Mutating a minibinder against MfpA

The target is MfpA, a pentapeptide repeat protein from Chryseobacterium, and the sequence used here may be one domain of it.

Target sequence: MKRTIFEDCILSEVDFSDAILAESSFLNCDLNGSIFNNTNLEKADFRTSFNYSIDPTVNRIKKAKFSIEGSKGLLDKFDIEIY

Starting binder, 94 residues: ERNRAYIEIRAPNKSEEFVIEIAIELVRIIIENAKRKGYKRKVVDLEVLRSRPVAEKLARRILEEFGRYVTLEPIYNPDDPYDNRIILYIKFDN

Structure prediction before any mutation:
Amino acid sequence: MKRTIFEDCILSEVDFSDAILAESSFLNCDLNGSIFNNTNLEKADFRTSFNYSIDPTVNRIKKAKFSIEGSKGLLDKFDIEIY
Amino acid sequence: ERNRAYIEIRAPNKSEEFVIEIAIELVRIIIENAKRKGYKRKVVDLEVLRSRPVAEKLARRILEEFGRYVTLEPIYNPDDPYDNRIILYIKFDN
Repeated sequence: MKRTIFEDCILSEVDFSDAILAESSFLNCDLNGSIFNNTNLEKADFRTSFNYSIDPTVNRIKKAKFSIEGSKGLLDKFDIEIY
Repeated sequence: ERNRAYIEIRAPNKSEEFVIEIAIELVRIIIENAKRKGYKRKVVDLEVLRSRPVAEKLARRILEEFGRYVTLEPIYNPDDPYDNRIILYIKFDN
């Protein structure tokens, strides 16, 4: 199992569907437009990432870490506005 | 119809090999995903914020591992020797 550390990256429109990214870290990454579907993100670290959209019902996110500020990206499936 | 990803790896405090390894892993993820989904083509715009020799080494590594699927278009900025781009044209037969 590869525990990749993506640090200080712009990752725009990257499709991570079906990827095994358990325990990977996205440190200070801009994930705008990137897709997570059926992605193994168990224990993955998104605390310093932003602009991500990750549907918790179709990804494995057990014990994954998110910041309060970025956690709205887990709610995008509901098409709501958060201020 | 066109799937185009943009990747920029800044990581200014990390080694050239760290940047190359991350870039290779991202390209692998993109290619494996495109194969699974049956895409015929994919384009990746890869910004390499390192010297031209580092960008050339990365290009060689990409061709070594993924050359059956990838052709490359390197783009060099003569006004900034640390602004090097590689456009990956990823194509799958059938």

The site runs mainly from target T4 to L21, mixing hydrophobic residues (F6, L11, V14, F16) with acidic ones (E7, D8, D15, D18). The binder's first strand pairs with the target's backbone, and its first helix lies alongside. Each step mutates the best design so far, called the parent. All structures and binding changes are computed predictions, with nothing measured in the lab. Residues are the binder's unless marked as the target's.

Step 1. I9→S/R10→K/I30→T changes residues that touch target C9, target D8 and I10, and target V14, respectively. What this produces is much weaker predicted binding. The model cannot place the variant reliably, so its contacts are unknown. Making two hydrophobic interface residues small and polar is a plausible cause.

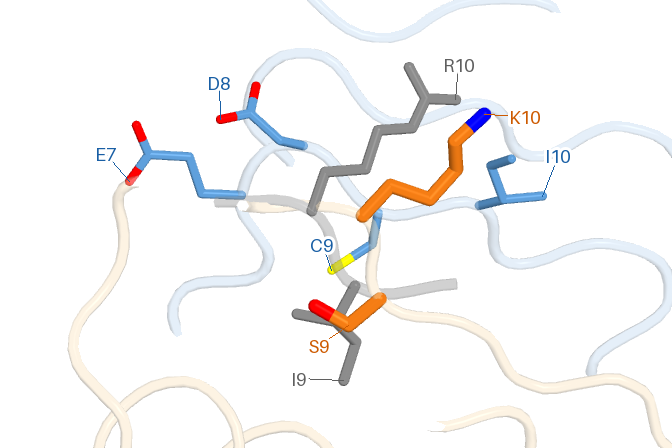
R10→K and I9→S near target E7, D8, C9 and I10, with old side chains gray, new ones orange and target residues blue. Throughout, dashed lines are the polar contacts of just the one model drawn; the description keeps to bonds found in a majority of the models.

Step 2. I22→Q/N33→A alters two helix residues, which rest against target F6 and D15 respectively. The outcome is a predicted gain in binding, and this variant becomes the parent. Q22 only grazes target I5 and F6, while A33 still meets target D15. Y6 gains contact with target S12 and K37 hydrogen-bonds to target S17, though E25 leaves target K2. The binder may sit better overall, but neither mutation can be credited alone.

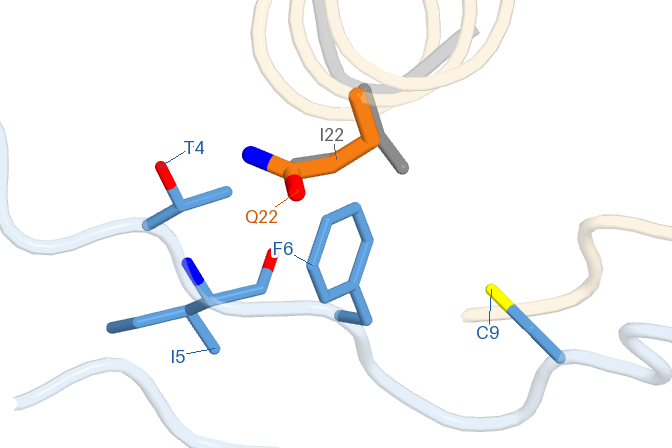
I22→Q with target T4, I5, F6 and C9.

Step 3. F18→I/I29→F swaps aromatic and aliphatic side chains on the helix, where F18 covers target I5 and E7 and I29 meets target F16. Relative to the parent, the variant sharply reduces predicted binding. I18 makes no lasting contact. F29 extends to target A19 and L21, but L26 loses target F16 and I9 loses target C9, suggesting that the ring disrupts neighboring packing.

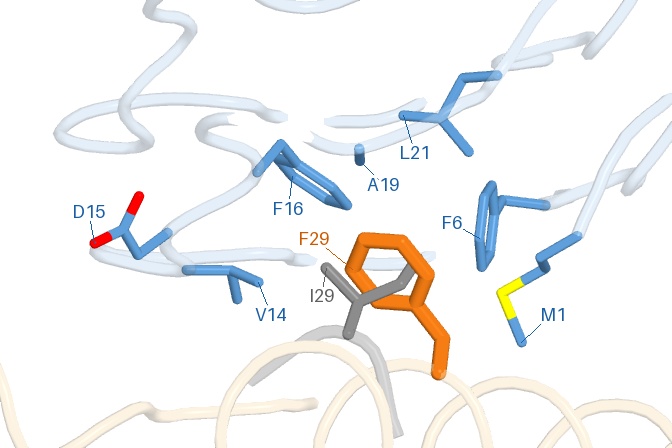
I29→F among target M1, F6, V14, D15, F16, A19 and L21.

Step 4. Y6→T/E25→R replaces a strand tyrosine lying against target I10 and S12, and a helix glutamate that skims target T4 and F6. In this variant, predicted recognition of the target is far poorer. T6 keeps the backbone hydrogen bond to target S12 but loses the ring's packing, a likely cost. R25 settles against target T4, while K37's bond to target S17 disappears.

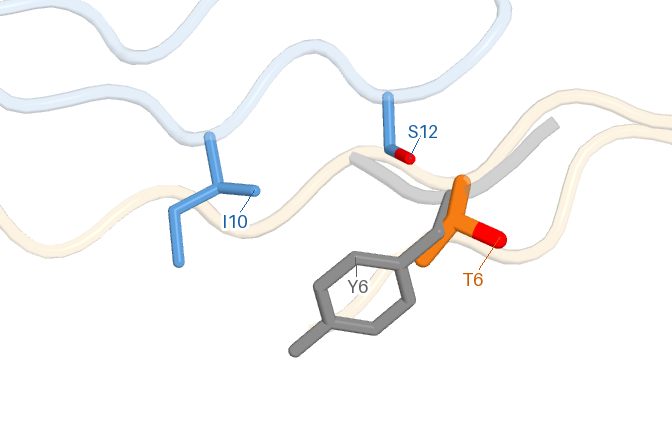
Y6→T beside target I10 and S12.

Step 5. P12→V/K14→Y changes the loop after the first strand, where P12 brushes target D8 and K14 forms a salt bridge with target E7. Binding afterward is predicted to be weaker. V12 has no stable contact, and Y14 hydrogen-bonds and packs with target E7, which F18 no longer touches. A neutral phenol is probably a poorer partner for this carboxylate than a positive charge.

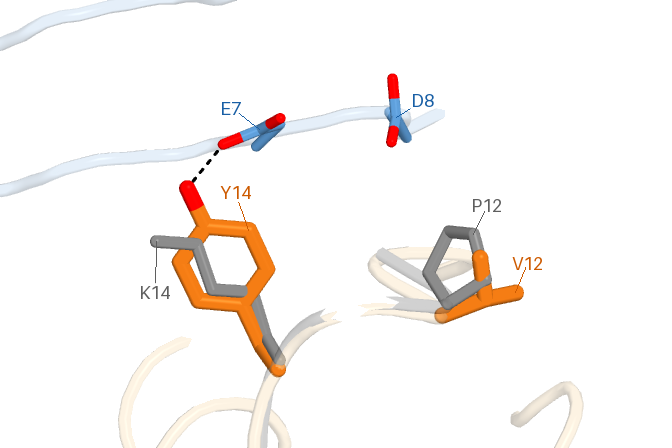
K14→Y and P12→V near target E7 and D8.

Step 6. Y6→M/Q22→I/E25→R replaces the ring over target I10 and S12, along with two helix residues lightly touching target F6. What this produces is weaker modelled binding. I22 regains packing on target F6, and R25 reaches target M1 and hydrogen-bonds to target T4. M6 retains only the backbone bond, however, so lost tyrosine packing may outweigh those additions.

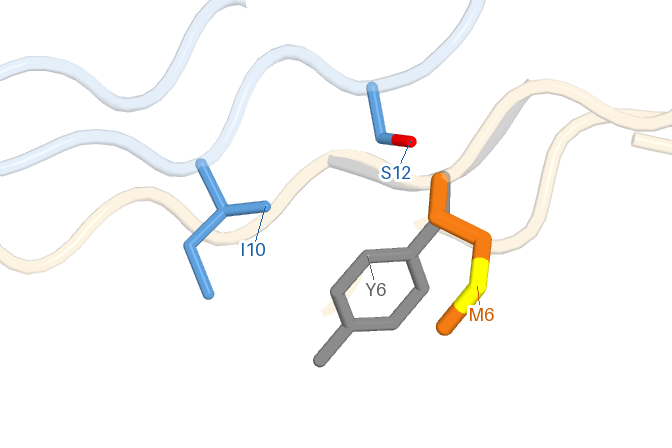
Y6→M beside target I10 and S12.

Step 7. R4→N/I9→Q/L26→A alters R4, at the fringe near target E13; I9, against target C9; and L26, which spans target F6, L11 and F16. The outcome is a large predicted loss of binding. N4 stays peripheral, Q9 merely brushes target D8, and A26 reaches only target F6. A polar group and a short methyl probably leave the hydrophobic center poorly filled.

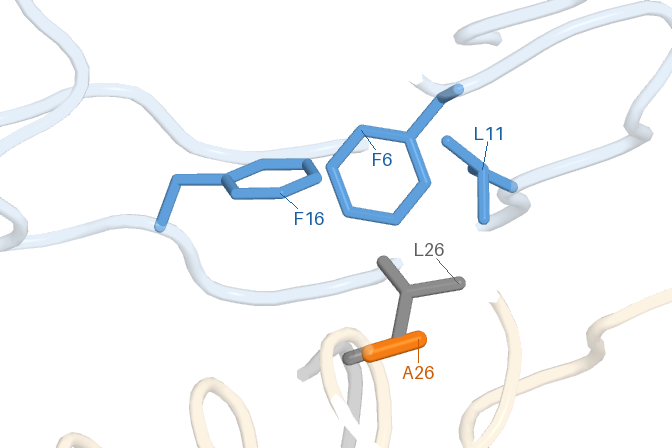
L26→A facing target F6, L11 and F16.

Step 8. R4→G/E25→L/R36→M removes charges from residues that graze target E13, skim target T4 and F6, and lie against target D18, respectively. The variant reduces predicted binding relative to the parent. L25 packs against target T4 and F6, but M36 hardly reaches target D18 and G4 remains marginal. Losing positive charge near acidic residues may be costly, as may a flexible glycine in a strand.

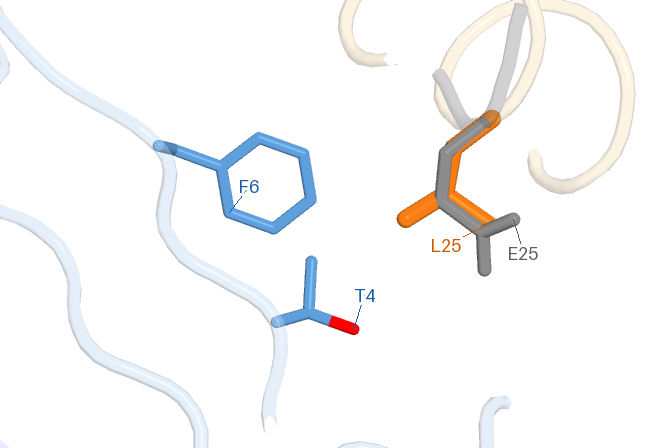
E25→L next to target T4 and F6.

Step 9. I7→V/P12→R shortens a strand residue touching target L11 and V14 and replaces the proline near target D8. Predicted recognition of the target is essentially intact, and the parent is kept. V7 holds target L11 but not V14, and R12 finds no lasting partner. Valine preserves the branched, hydrophobic character of isoleucine, which may explain the tolerance.

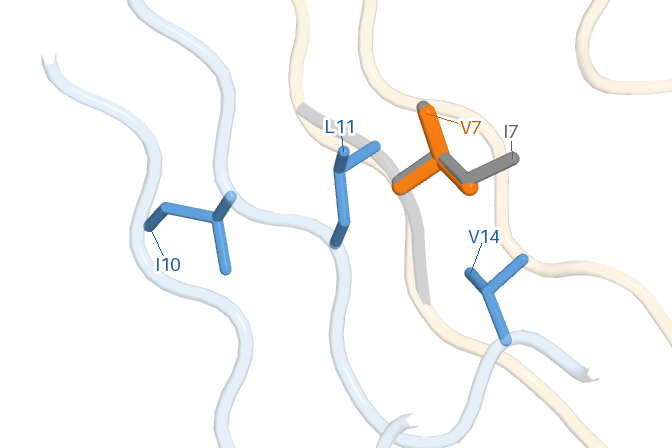
I7→V with target I10, L11 and V14.

Step 10. Y6→R/E16→P/E21→D changes the tyrosine on target I10 and S12 and two helix glutamates with no regular target contact. Binding after these mutations is predicted to be much weaker. R6 keeps just the backbone bond, while P16 and D21 remain off the interface. Besides the lost ring, proline and aspartate are poor helix formers and could unsettle the binder.

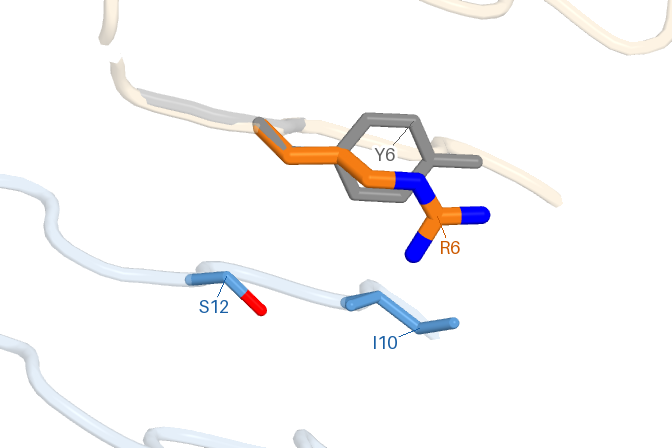
Y6→R beside target I10 and S12.

Step 11. E8→S/A11→D mutates a strand residue that packs and shares a backbone hydrogen bond with target I10, and a loop alanine against target E7. What this produces is far weaker predicted binding. S8 preserves both interactions, but D11 puts a negative charge beside target E7 and D8, and I9 loses target C9. Charge repulsion is the likeliest explanation.

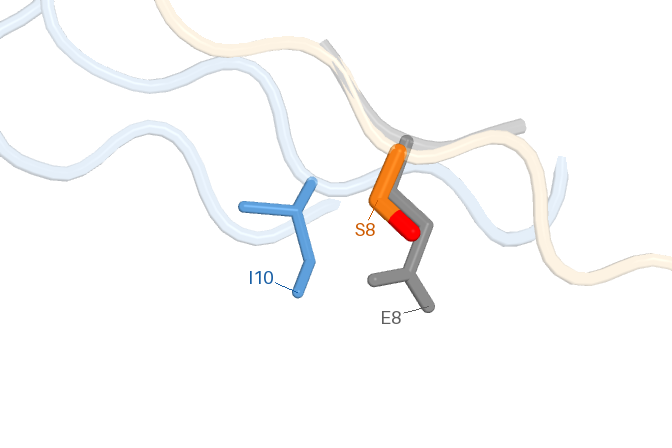
E8→S next to target I10.

Step 12. Y6→R/F18→W/L26→I replaces the residues covering target I10 and S12, target I5 and E7, and target F6, L11 and F16, respectively. The outcome is a steep drop in modelled binding. R6 loses the side-chain packing, W18 loses target I5, and I26 loses target F16. Even the conservative helix swaps give up contacts, suggesting that shape matters as well as hydrophobicity.

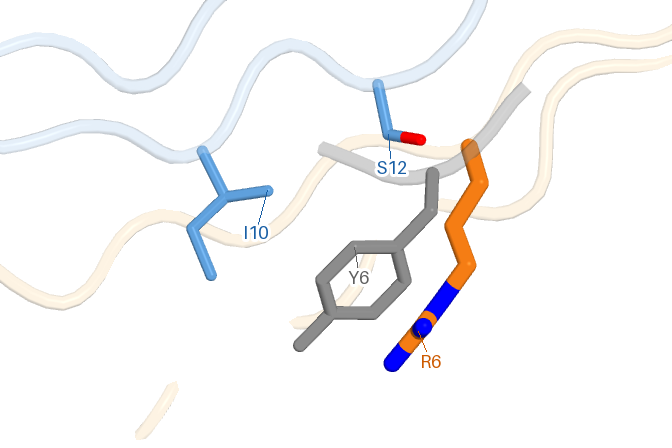
Y6→R with target I10 and S12.

Step 13. Y6→H/I29→F puts new rings at the positions touching target I10 and S12 and target F16. The variant greatly reduces predicted binding. H6 keeps the backbone bond without reproducing tyrosine's packing. F29 reaches target A19 and L21, while I9, L26 and I30 lose target C9, F16 and V14, respectively. The resemblance to step 3 suggests that phenylalanine crowds this position.

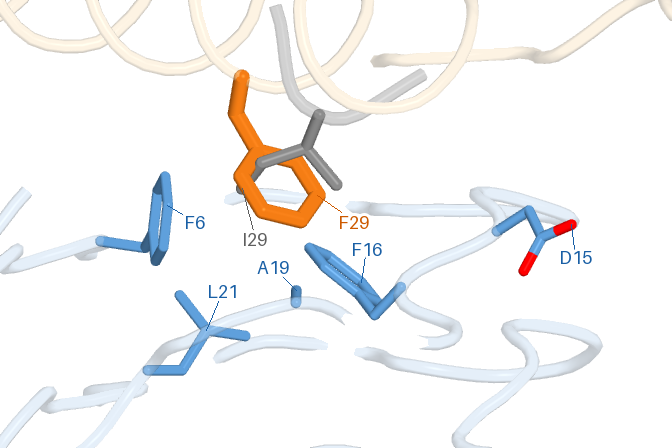
I29→F among target F6, D15, F16, A19 and L21.

Step 14. E21→M/L26→W changes a helix residue off the interface and the leucine spanning target F6, L11 and F16. In this variant, predicted recognition is much poorer. M21 stays clear of the target, while W26 keeps leucine's partners and adds target C9 and F26. Farther along the helix, A33 loses target D15 and K37 loses target S17, so the bulky indole may shift the helix.

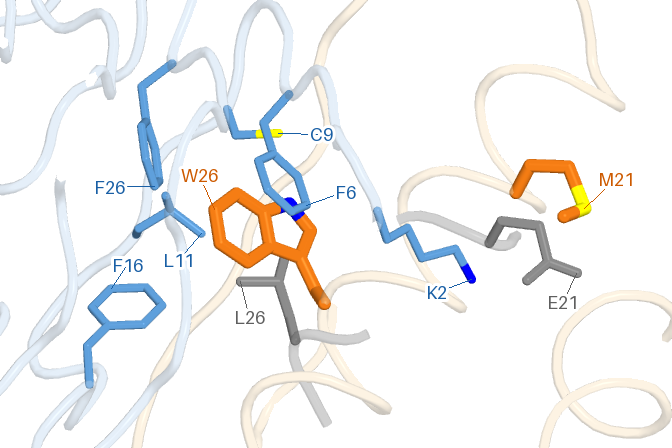
L26→W and E21→M, shown with target K2, F6, C9, L11, F16 and F26.

Step 15. E8→F/Q22→Y places aromatics where the strand meets target I10 and the helix grazes target I5 and F6. Binding afterward is predicted to be far weaker. F8 keeps the old contacts, and Y22 packs on target I5 and F6 and hydrogen-bonds to the former's backbone. Yet I7 loses target L11 and F18 loses target E7, perhaps because the added bulk displaces them.

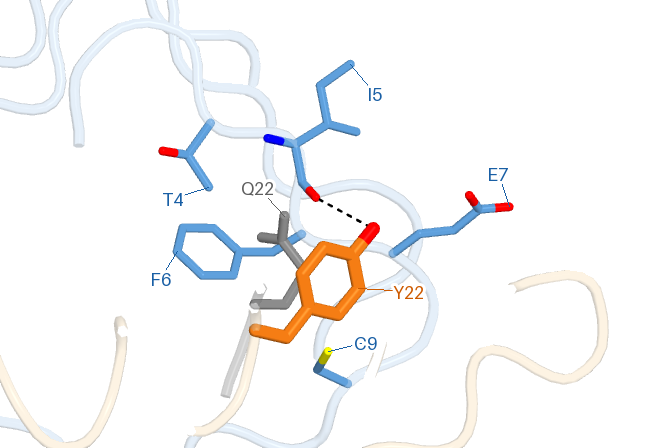
Q22→Y with target T4, I5, F6, E7 and C9.

Step 16. P12→K/K14→R/A55→V changes the proline near target D8, the lysine salt-bridged to target E7, and a second-helix alanine off the interface. What this produces is tighter predicted binding, and the variant becomes the parent. R14 keeps the salt bridge, while K12 and V55 make no lasting target contact. R10 gains a salt bridge with target D8 and packing on target I10, and E25 packs on target F6. A more positive, reshaped loop may suit this acidic patch, though the individual contributions are unresolved.

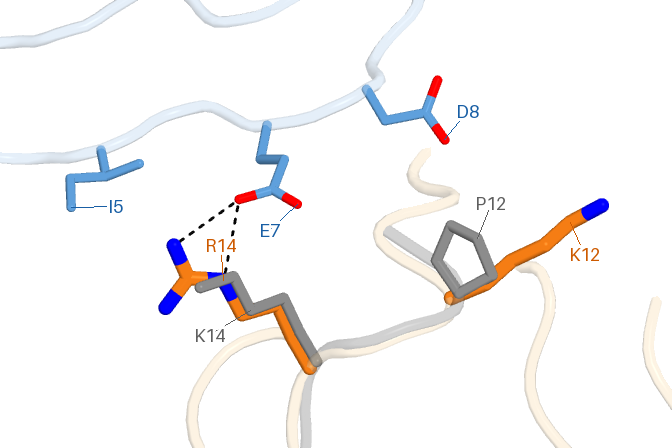
K14→R and P12→K near target I5, E7 and D8.

Step 17. E32→R/V70→I/P74→L alters one residue in the first helix and two in the third strand, none in regular contact with the target. The outcome is no real change in predicted binding, and the parent stays. The new side chains also remain off the interface, which probably explains the neutral result.

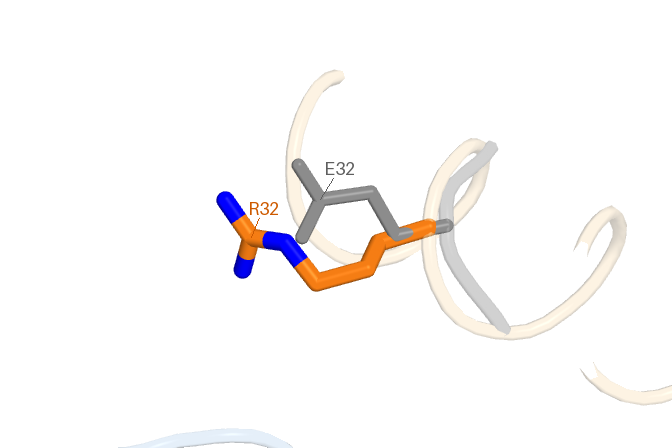
E32→R, with no target residue close enough to be drawn.

Step 18. Y6→D/E8→L/I29→Y replaces the two strand residues against target I10 and the helix residue on target F16. The variant severely reduces modelled binding relative to the parent. L8 preserves its contacts, but D6 keeps only the backbone bond and brings negative charge toward an acidic target. Y29 trades target F16 for F6, A19 and L21, and A5 loses target V14. Lost packing at position 6 and excess bulk at 29 are both plausible causes.

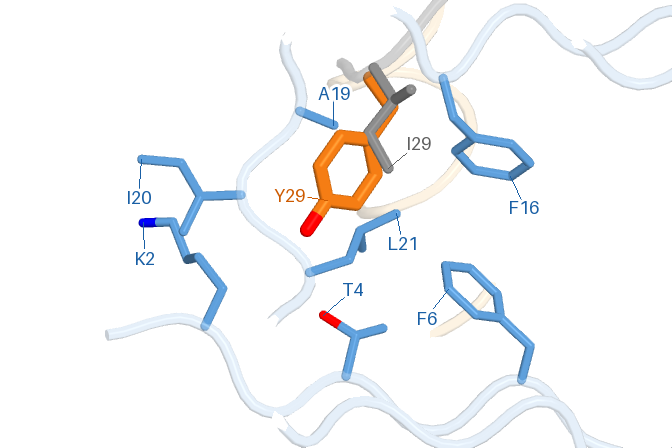
I29→Y among target K2, T4, F6, F16, A19, I20 and L21.

Step 19. Q22→L/L26→F changes a glutamine that now packs on target F6 and hydrogen-bonds to the backbone of target E7, and the leucine on target F6, L11 and F16. Predicted recognition of the target is poorer. L22 keeps the packing but cannot make that hydrogen bond. F26 adds target C9, while E25 loses target F6. The missing bond or a crowding ring could be responsible.

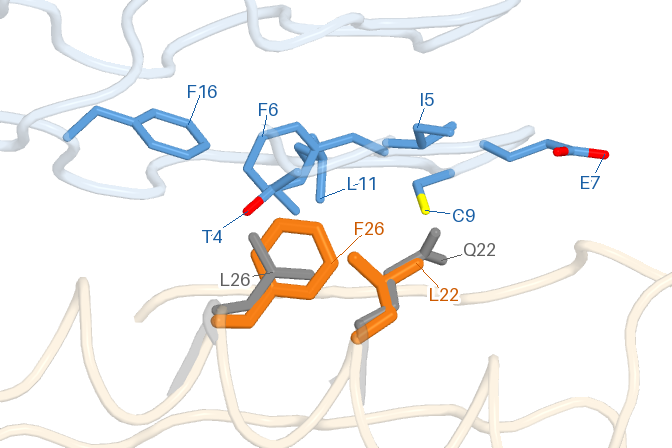
L26→F and Q22→L with target T4, I5, F6, E7, C9, L11 and F16.

The best design comes from step 16 and carries P12→K/K14→R/I22→Q/N33→A/A55→V. Its interface is modelled with confidence, and its predicted binding is far better than that of the starting binder.

Final sequence: ERNRAYIEIRAKNRSEEFVIEQAIELVRIIIEAAKRKGYKRKVVDLEVLRSRPVVEKLARRILEEFGRYVTLEPIYNPDDPYDNRIILYIKFDN

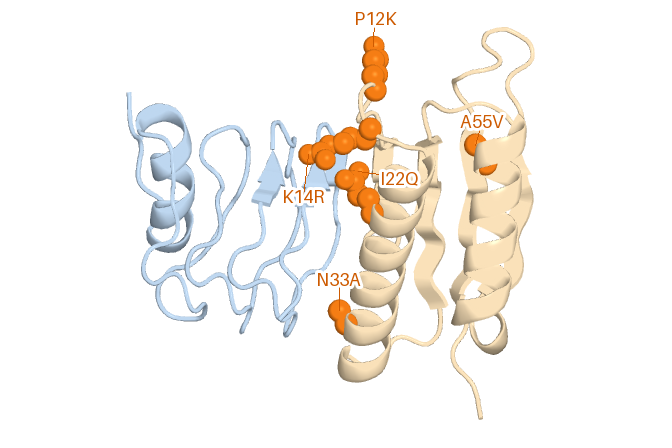
The whole final complex, with the target pale blue, the binder pale orange and side chains that differ from the start as orange spheres.

Because mutations came in groups, preferences at single positions are inferences. The predictions favor a strand whose residues 6, 8 and 10 pair with the backbone of target S12, I10 and D8. Tyrosine at 6 adds packing that no tested replacement reproduces. Positions 7 and 9 suit branched hydrophobic side chains against target L11 and C9, with valine tolerated at 7.

On the helix, the predictions favor F18 over target I5 and E7, and medium aliphatic side chains at L26, I29 and I30 against target F6, L11, F16 and V14. Glutamine at 22 offers both packing and a hydrogen bond, and a small alanine fits at 33. Positive residues flank this center: R10 and R14 face target D8 and E7, while R36 and K37 face target D18 and D15.

The changes to avoid, by these predictions, are negative charge at 11, polar or undersized residues in the hydrophobic center, and aromatic rings at 22, 26 or 29, which reach more of the target but accompany lost contacts elsewhere.